Interviewer: What is the target, and where does the binder sit?

Designer: The target is an IS200/IS605 family transposase. An 80-residue helical minibinder lies against part of its beta sheet and a helix near its C-terminus. All structures and binding effects here are computed predictions, not measurements.

Interviewer: The target sequence is: MEVTHVKSTPGARYHINYHLVWCPKYRCPVLVGKIQERLQGLLGEIAERWGIEVVAQEVMPDHIHLFVSAPPKFSPAQLAQLFKGTTSRVLRQEFPTEIDRHIWKVGTLWAPSYDVGTAGHVSASVIKRYILECQKL

The starting binder is: SVIEEFIEELRRAKTREELDRVKREIAQRAERESRRVSSEELREKYSAISAGFIGLLNNPSKNVEKEIELNIRFLREVEQ

Each variant is compared with its parent, the best design up to that point. Does the variant with G55I and E77F bind more tightly?

Designer: No, predicted binding is weaker, and the variant has no reliable placement on the target. In the parent, Glu77 on helix 4 forms a salt bridge with target Arg129 and a hydrogen bond with target Tyr130. Phenylalanine can supply neither. Isoleucine also adds bulk where binder Gly55 grazes target Ala56 and Ile131, so either substitution could be responsible.

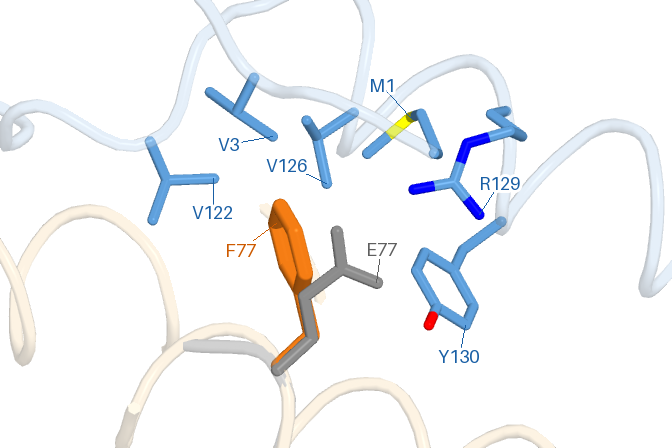
E77F overlaid on the parent's pose, with the old side chain gray, the new one orange, and target residues including Arg129 and Tyr130 blue. These views use one predicted model apiece and draw its polar contacts as dashes; the text follows the consensus of the predictions, so the two can differ.

Interviewer: Would E31W with S47H make a stronger or a weaker candidate?

Designer: Stronger, by prediction, and it becomes the parent. On helix 2, Glu31 only brushes target His19 and Val21, whereas Trp31 packs against both, plus His65 and Asp115. A broad ring plausibly covers this sheet surface better. On helix 3, Ser47 rests on target Ala119, while His47 lies against target Gly117 and hydrogen-bonds to the Thr118 backbone. Binder Arg35 gains a salt bridge with target Asp115, though binder Glu44 leaves target Gly120. Neither substitution can be credited alone.

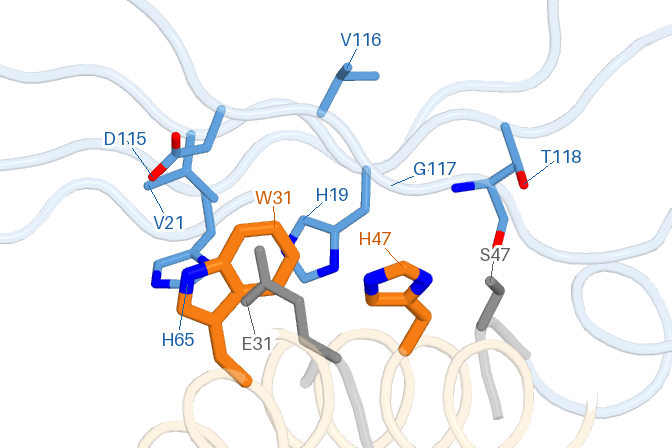
E31W and S47H with target His19, Val21, His65, Asp115, Gly117 and Thr118.

Interviewer: How do you rate A48M with I68V: better, worse or equivalent?

Designer: A better predicted binder, so both carry forward. Ala48 on helix 3 hardly reaches target Ser123 and Ile127, but the longer, flexible Met48 settles against Ser123 and Val126 on the target helix. Binder position 68 has no lasting target contact either way. Added nonpolar packing is a likely explanation, although A48M is not tested alone.

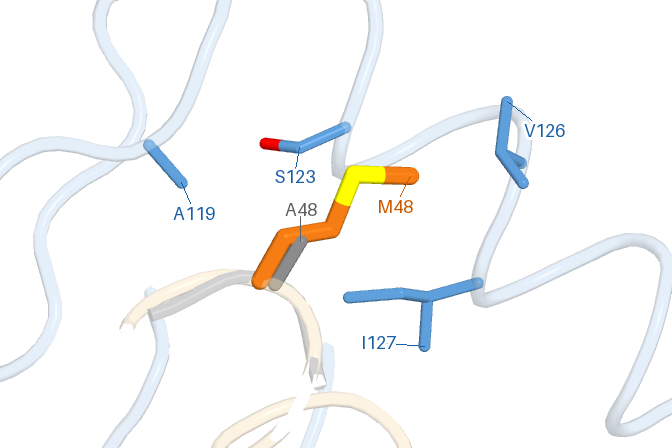
A48M beside target Ser123, Val126 and Ile127.

Interviewer: Does G55A with N58Q enhance affinity over the parent?

Designer: No, predicted affinity is comparable, and the parent stays. On helix 3, Ala55 gains packing against target Ile131, but binder Leu56 loses it, and binder Asn59 loses its hydrogen bond to target Gln135. Binder Gln58 keeps asparagine's hydrogen bond to the target Gln57 backbone while dropping the one to target Glu58. The gains and losses may cancel.

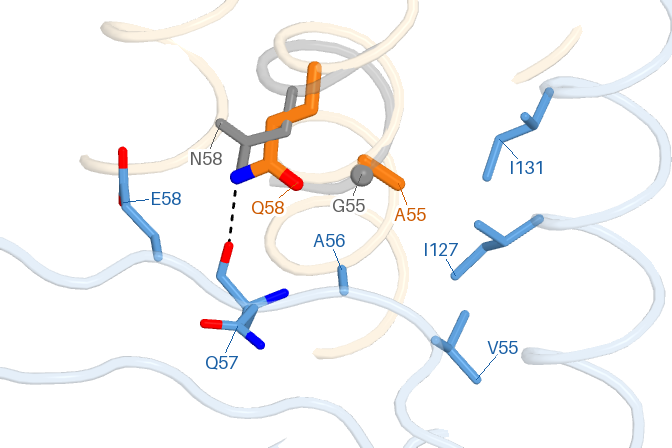
G55A and N58Q near target Gln57, Glu58 and Ile131.

Interviewer: If N58Q were paired with W31L instead, would binding suffer?

Designer: No, it is expected to hold steady, and the parent is kept. Binder Leu31 retains target Val21 and His65 but gives up His19 and Asp115, suggesting that a smaller hydrophobic group can serve here. Binder His47 trades its bond to the target Thr118 backbone for one to His19. Binder Gln58 again holds the target Gln57 backbone.

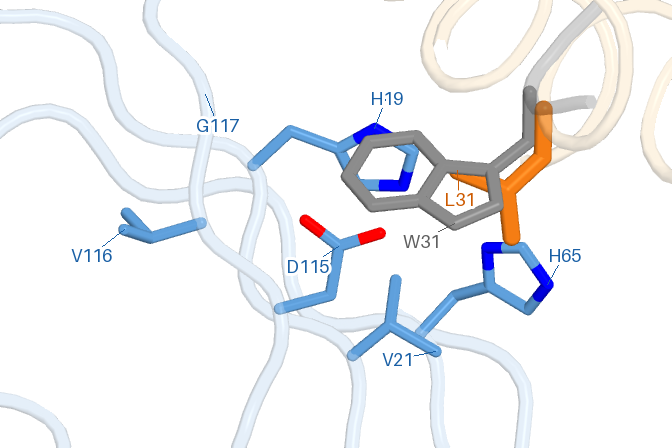
W31L facing target His19, Val21, His65 and Asp115.

Interviewer: Does the variant with S61M and E77H bind more tightly than the parent?

Designer: No, modelled binding is far weaker, with no dependable bound arrangement. The parent's loop residue Ser61 tucks against target Cys134 and Leu137, where methionine may be too long. Histidine at binder position 77 lacks the negative charge that pairs with target Arg129. Both variants that remove Glu77 fare poorly, although each carries another substitution.

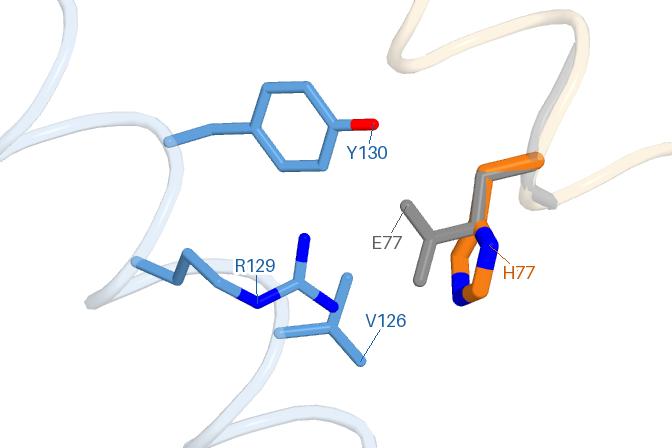
E77H overlaid on the parent's pose, near target Val126, Arg129 and Tyr130.

Interviewer: Is W31Y with L56F a stronger or a weaker candidate?

Designer: Much weaker, the prediction says. Binder Tyr31 still covers target His19, Val21 and His65, and hydrogen-bonds to Asp115. Phe56 on helix 3 meets target Tyr130 and Ile131, as leucine does. Binder His47 loses its bond to the target Thr118 backbone, but that also happens without penalty in the W31L variant. The contacts do not explain this drop.

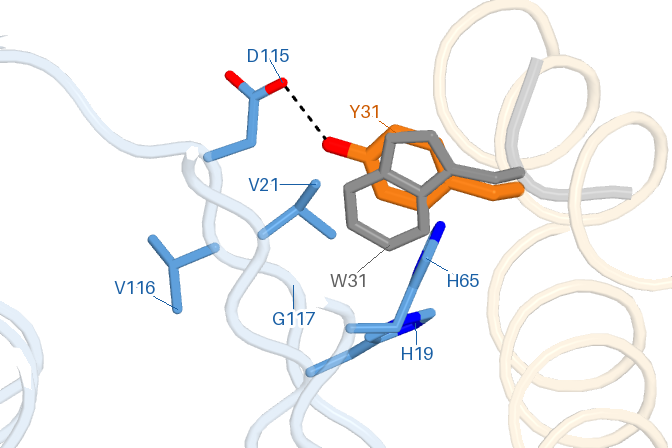
W31Y among target His19, Val21, His65 and Asp115.

Interviewer: Evaluate A51L with L70M: better, worse or equivalent?

Designer: A worse binder, as computed. Ala51 on helix 3 touches target Phe67, and leucine extends to His19 and Ile127 too. On helix 4, Met70 keeps leucine's target partners: Tyr130, Glu133, Cys134 and Leu137. However, binder Leu56 loses target Ile131, and binder Ser61 loses target Cys134. Extra bulk may ease neighboring side chains off the target helix.

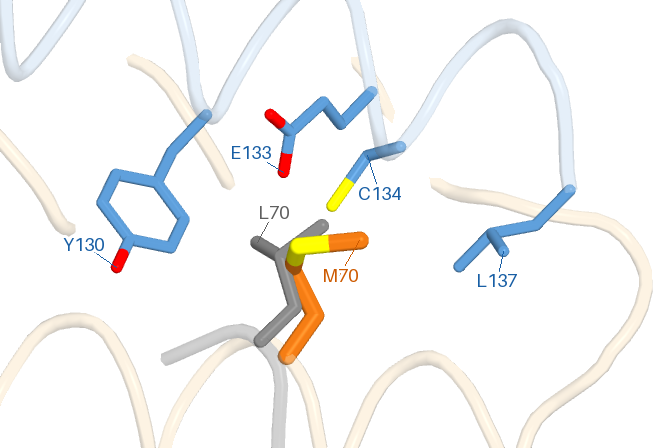
L70M against target Tyr130, Glu133, Cys134 and Leu137.

Interviewer: Does the variant with K66I and E67L show enhanced affinity?

Designer: No, predicted affinity is sharply diminished, and its position on the target is uncertain. In the parent, Lys66 and Glu67 on helix 4 lean on target Leu137 and Cys134, respectively. Such side chains can pack with their carbon stems while their charged tips stay in water, which branched hydrophobic replacements cannot reproduce.

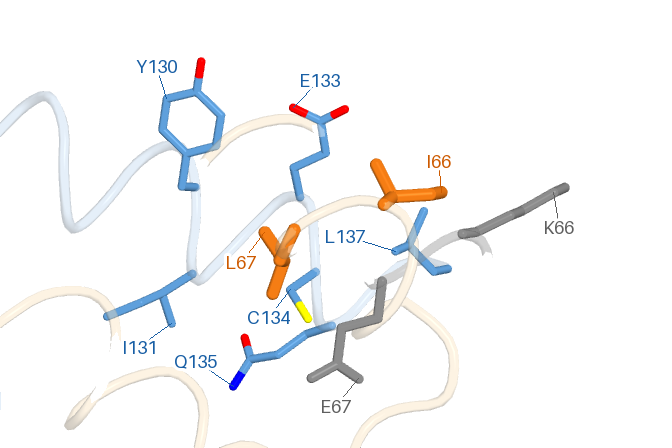
K66I and E67L overlaid on the parent's pose, beside target Cys134 and Leu137.

Interviewer: Would binding suffer with E44D and N58L?

Designer: Yes, it is predicted to suffer badly. Glu44 on helix 3 hydrogen-bonds to target Thr118, which the shorter aspartate scarcely reaches. Binder Leu58 rests against target Gln57, but its side chain cannot make asparagine's hydrogen bonds to that residue's backbone or to target Glu58. Losing polar links at both ends of helix 3 probably accounts for the decline.

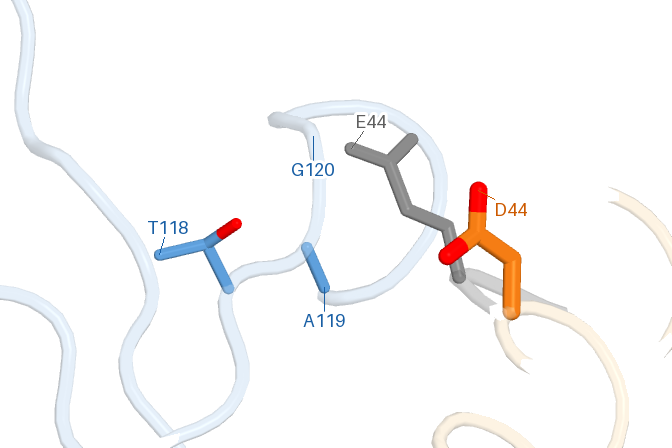
E44D next to target Thr118, Ala119 and Gly120.

Interviewer: Do M48Y and N58Y give tighter binding?

Designer: No, computed binding is much weaker, and no convincing complex emerges. The parent's Met48 fits against target Ser123 and Val126, and its Asn58 sits within hydrogen-bonding distance of the target Gln57 backbone. A rigid tyrosine ring could be too large in either place.

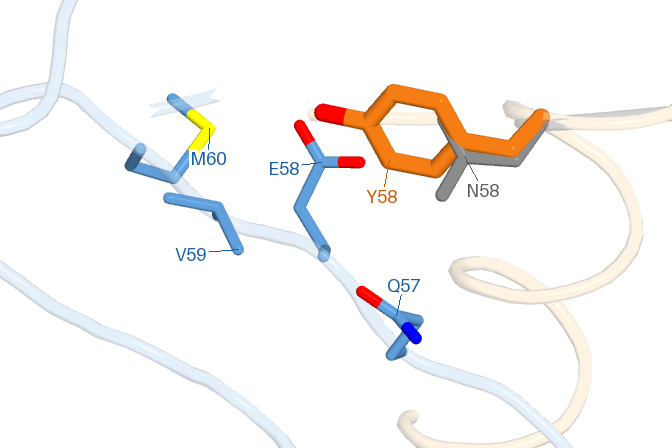
N58Y overlaid on the parent's pose, near target Gln57, Glu58 and Met60.

Interviewer: Would P60I with F74W be stronger or weaker?

Designer: Far weaker in the prediction, with no trustworthy pose to inspect. The parent's Phe74 on helix 4 nestles among target Val126, Ile127 and Tyr130, a space tryptophan may overfill. Binder Pro60 only skims target Cys134, but its rigid ring may help shape the loop.

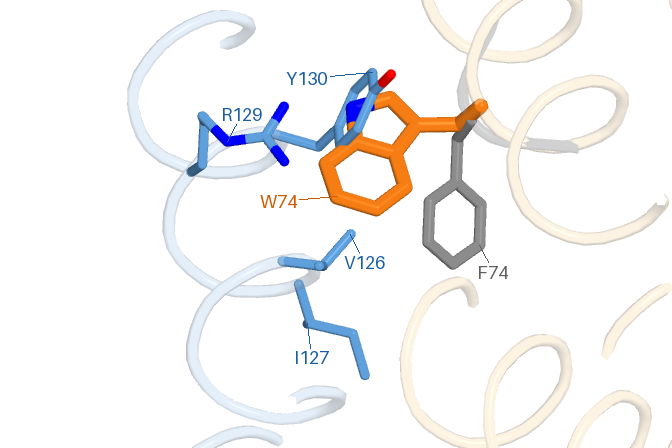
F74W overlaid on the parent's pose, with target Val126, Ile127, Arg129 and Tyr130.

Interviewer: Is G52M with S61Y better, worse or equivalent?

Designer: A much worse predicted binder, without a settled binding mode. Gly52 on helix 3 lies just beside target Ile127, and binder Ser61 sits against target Cys134 and Leu137. Both substitutions add considerable bulk, so crowding is a reasonable inference, consistent with the S61M variant.

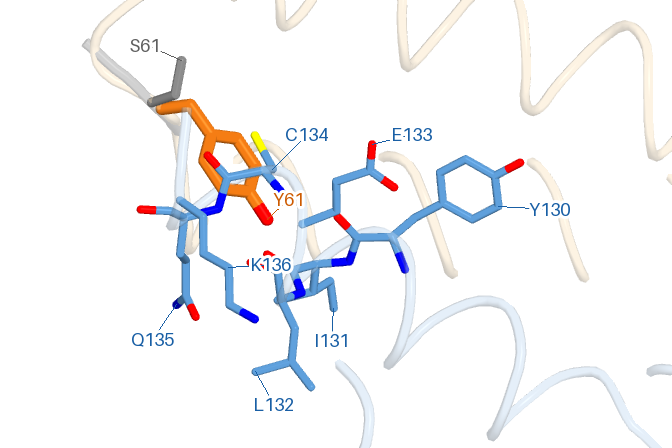
S61Y overlaid on the parent's pose, beside target Ile131, Cys134 and Gln135.

Interviewer: Is affinity enhanced by R35D with N59Y?

Designer: No, modelled affinity is diminished. Arg35 on helix 2 forms a salt bridge with target Asp115, whereas aspartate puts a like charge there and probably repels it. In the binder's loop, Tyr59 contacts target Ile131 and Gln135 but lacks asparagine's hydrogen bond to Gln135. Binder His47 also loses its bond to the target Thr118 backbone.

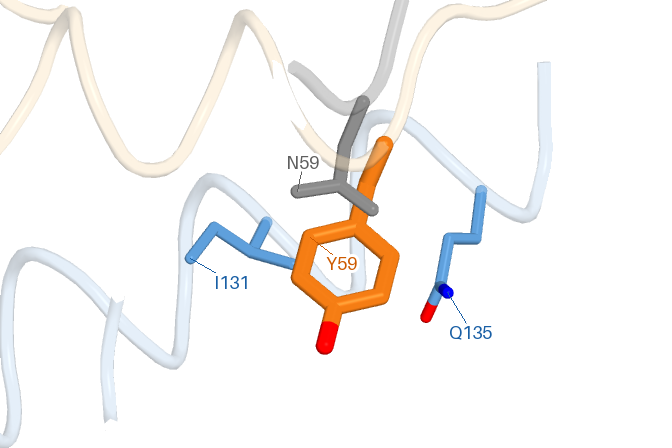
N59Y alongside target Ile131 and Gln135.

Interviewer: If S50V and N59Q were made, would binding suffer?

Designer: Yes, severely by prediction, and the variant cannot be placed with confidence. Glutamine's extra carbon may spoil the fit of binder Asn59 against target Ile131 and Gln135. On helix 3, valine puts a branched nonpolar group where Ser50 lightly touches target His19 and His65. The two effects cannot be separated.

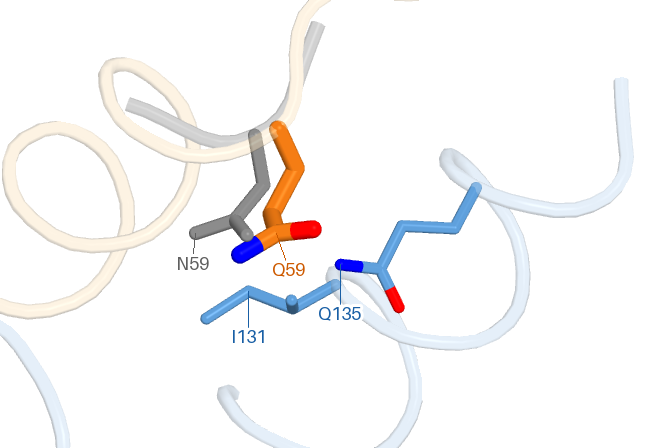
N59Q overlaid on the parent's pose, near target Ile131 and Gln135.

Interviewer: Does the variant with N58H and E67W bind more tightly?

Designer: No, it is expected to bind far more weakly. Binder His58 keeps the hydrogen bond to target Glu58 but loses the one to the Gln57 backbone. The tolerated glutamine does the reverse, hinting that the backbone bond matters more. Binder Trp67 touches target Cys134 as glutamate does, but the binder's loop contacts shift: Asn59 leaves target Ile131 and Gln135 for Cys134, which Ser61 loses.

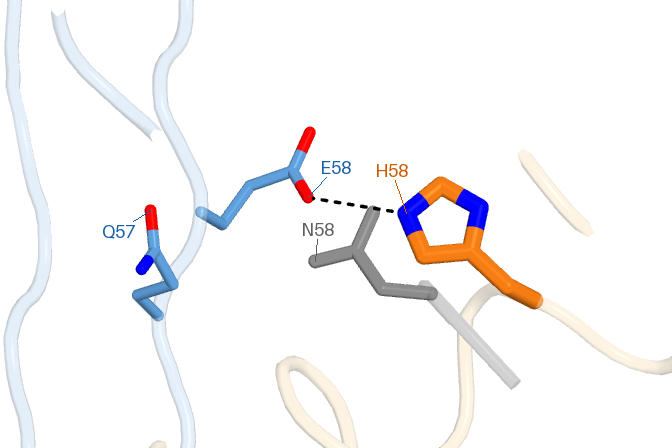
N58H beside target Gln57 and Glu58.

Interviewer: Would L42D with L57A make a stronger or a weaker candidate?

Designer: Far stronger, as predicted, and it becomes the parent. Both positions are on helix 3. Position 42 makes no persistent target contact before or after, and alanine removes Leu57's glancing touch on target Glu58. Elsewhere, binder Glu44 gains packing against target Thr118, and the backbone of binder His47 gains a hydrogen bond to target His19. Shedding these leucines may help the helix seat itself, but their own contacts do not explain so large a gain.

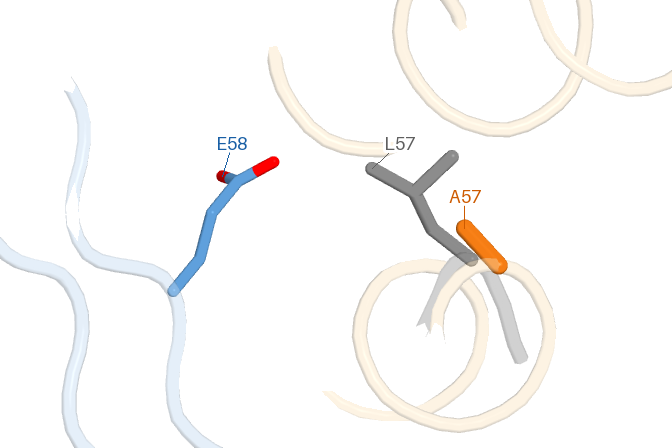
L57A near target Glu58.

Interviewer: How does K62L with F74W rate: better, worse or equivalent?

Designer: Far worse in predicted binding, with no well-defined complex. The parent's loop residue Lys62 only grazes target Leu137, while its Phe74 is lodged against target Val126, Ile127 and Tyr130. Both variants containing F74W fall steeply, which points toward an oversized ring without isolating it.

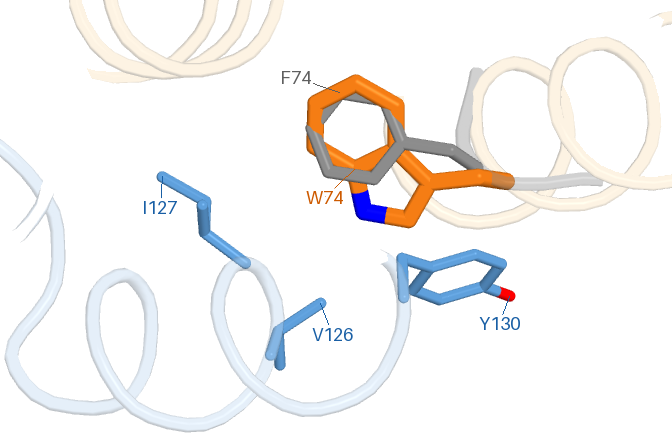
F74W overlaid on the parent's pose, among target Val126, Ile127 and Tyr130.

Interviewer: Which design is best overall?

Designer: The one carrying E31W, L42D, S47H, A48M, L57A and I68V. It is predicted to bind far better than the start, with a confidently modelled interface. Its sequence is: SVIEEFIEELRRAKTREELDRVKREIAQRAWRESRRVSSEEDREKYHMISAGFIGLANNPSKNVEKEVELNIRFLREVEQ

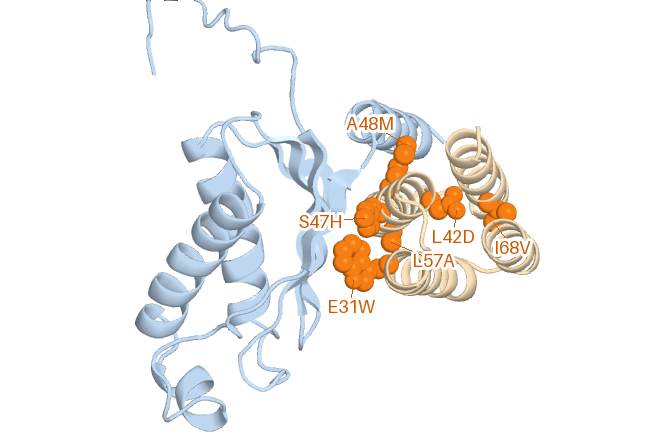
The final complex, with the target pale blue, the binder pale orange, and side chains that differ from the start as orange spheres.

Interviewer: What does this target want from a binder?

Designer: Against the sheet, the predictions favor a hydrophobic side chain at binder position 31, tryptophan or apparently leucine, covering target Val21 and His65, with binder Ala51 and Ile54 packing nearby. They also favor matched polar groups: binder Glu44 and His47 reaching target Thr118, and an amide at binder position 58 for the target Gln57 backbone.

Along the target helix, they favor nonpolar packing from binder Met48, Leu56, Leu70 and Phe74. Around that patch, binder Asn59, Arg73 and Glu77 pair with target Gln135, Glu133 and Arg129, respectively.

Because the substitutions come in pairs, lessons about single positions remain inferences. Still, the predictions disfavor a negative charge beside target Asp115, hydrophobic replacements for binder Lys66 and Glu67, and extra bulk at binder positions 51, 52, 56, 61 and 74.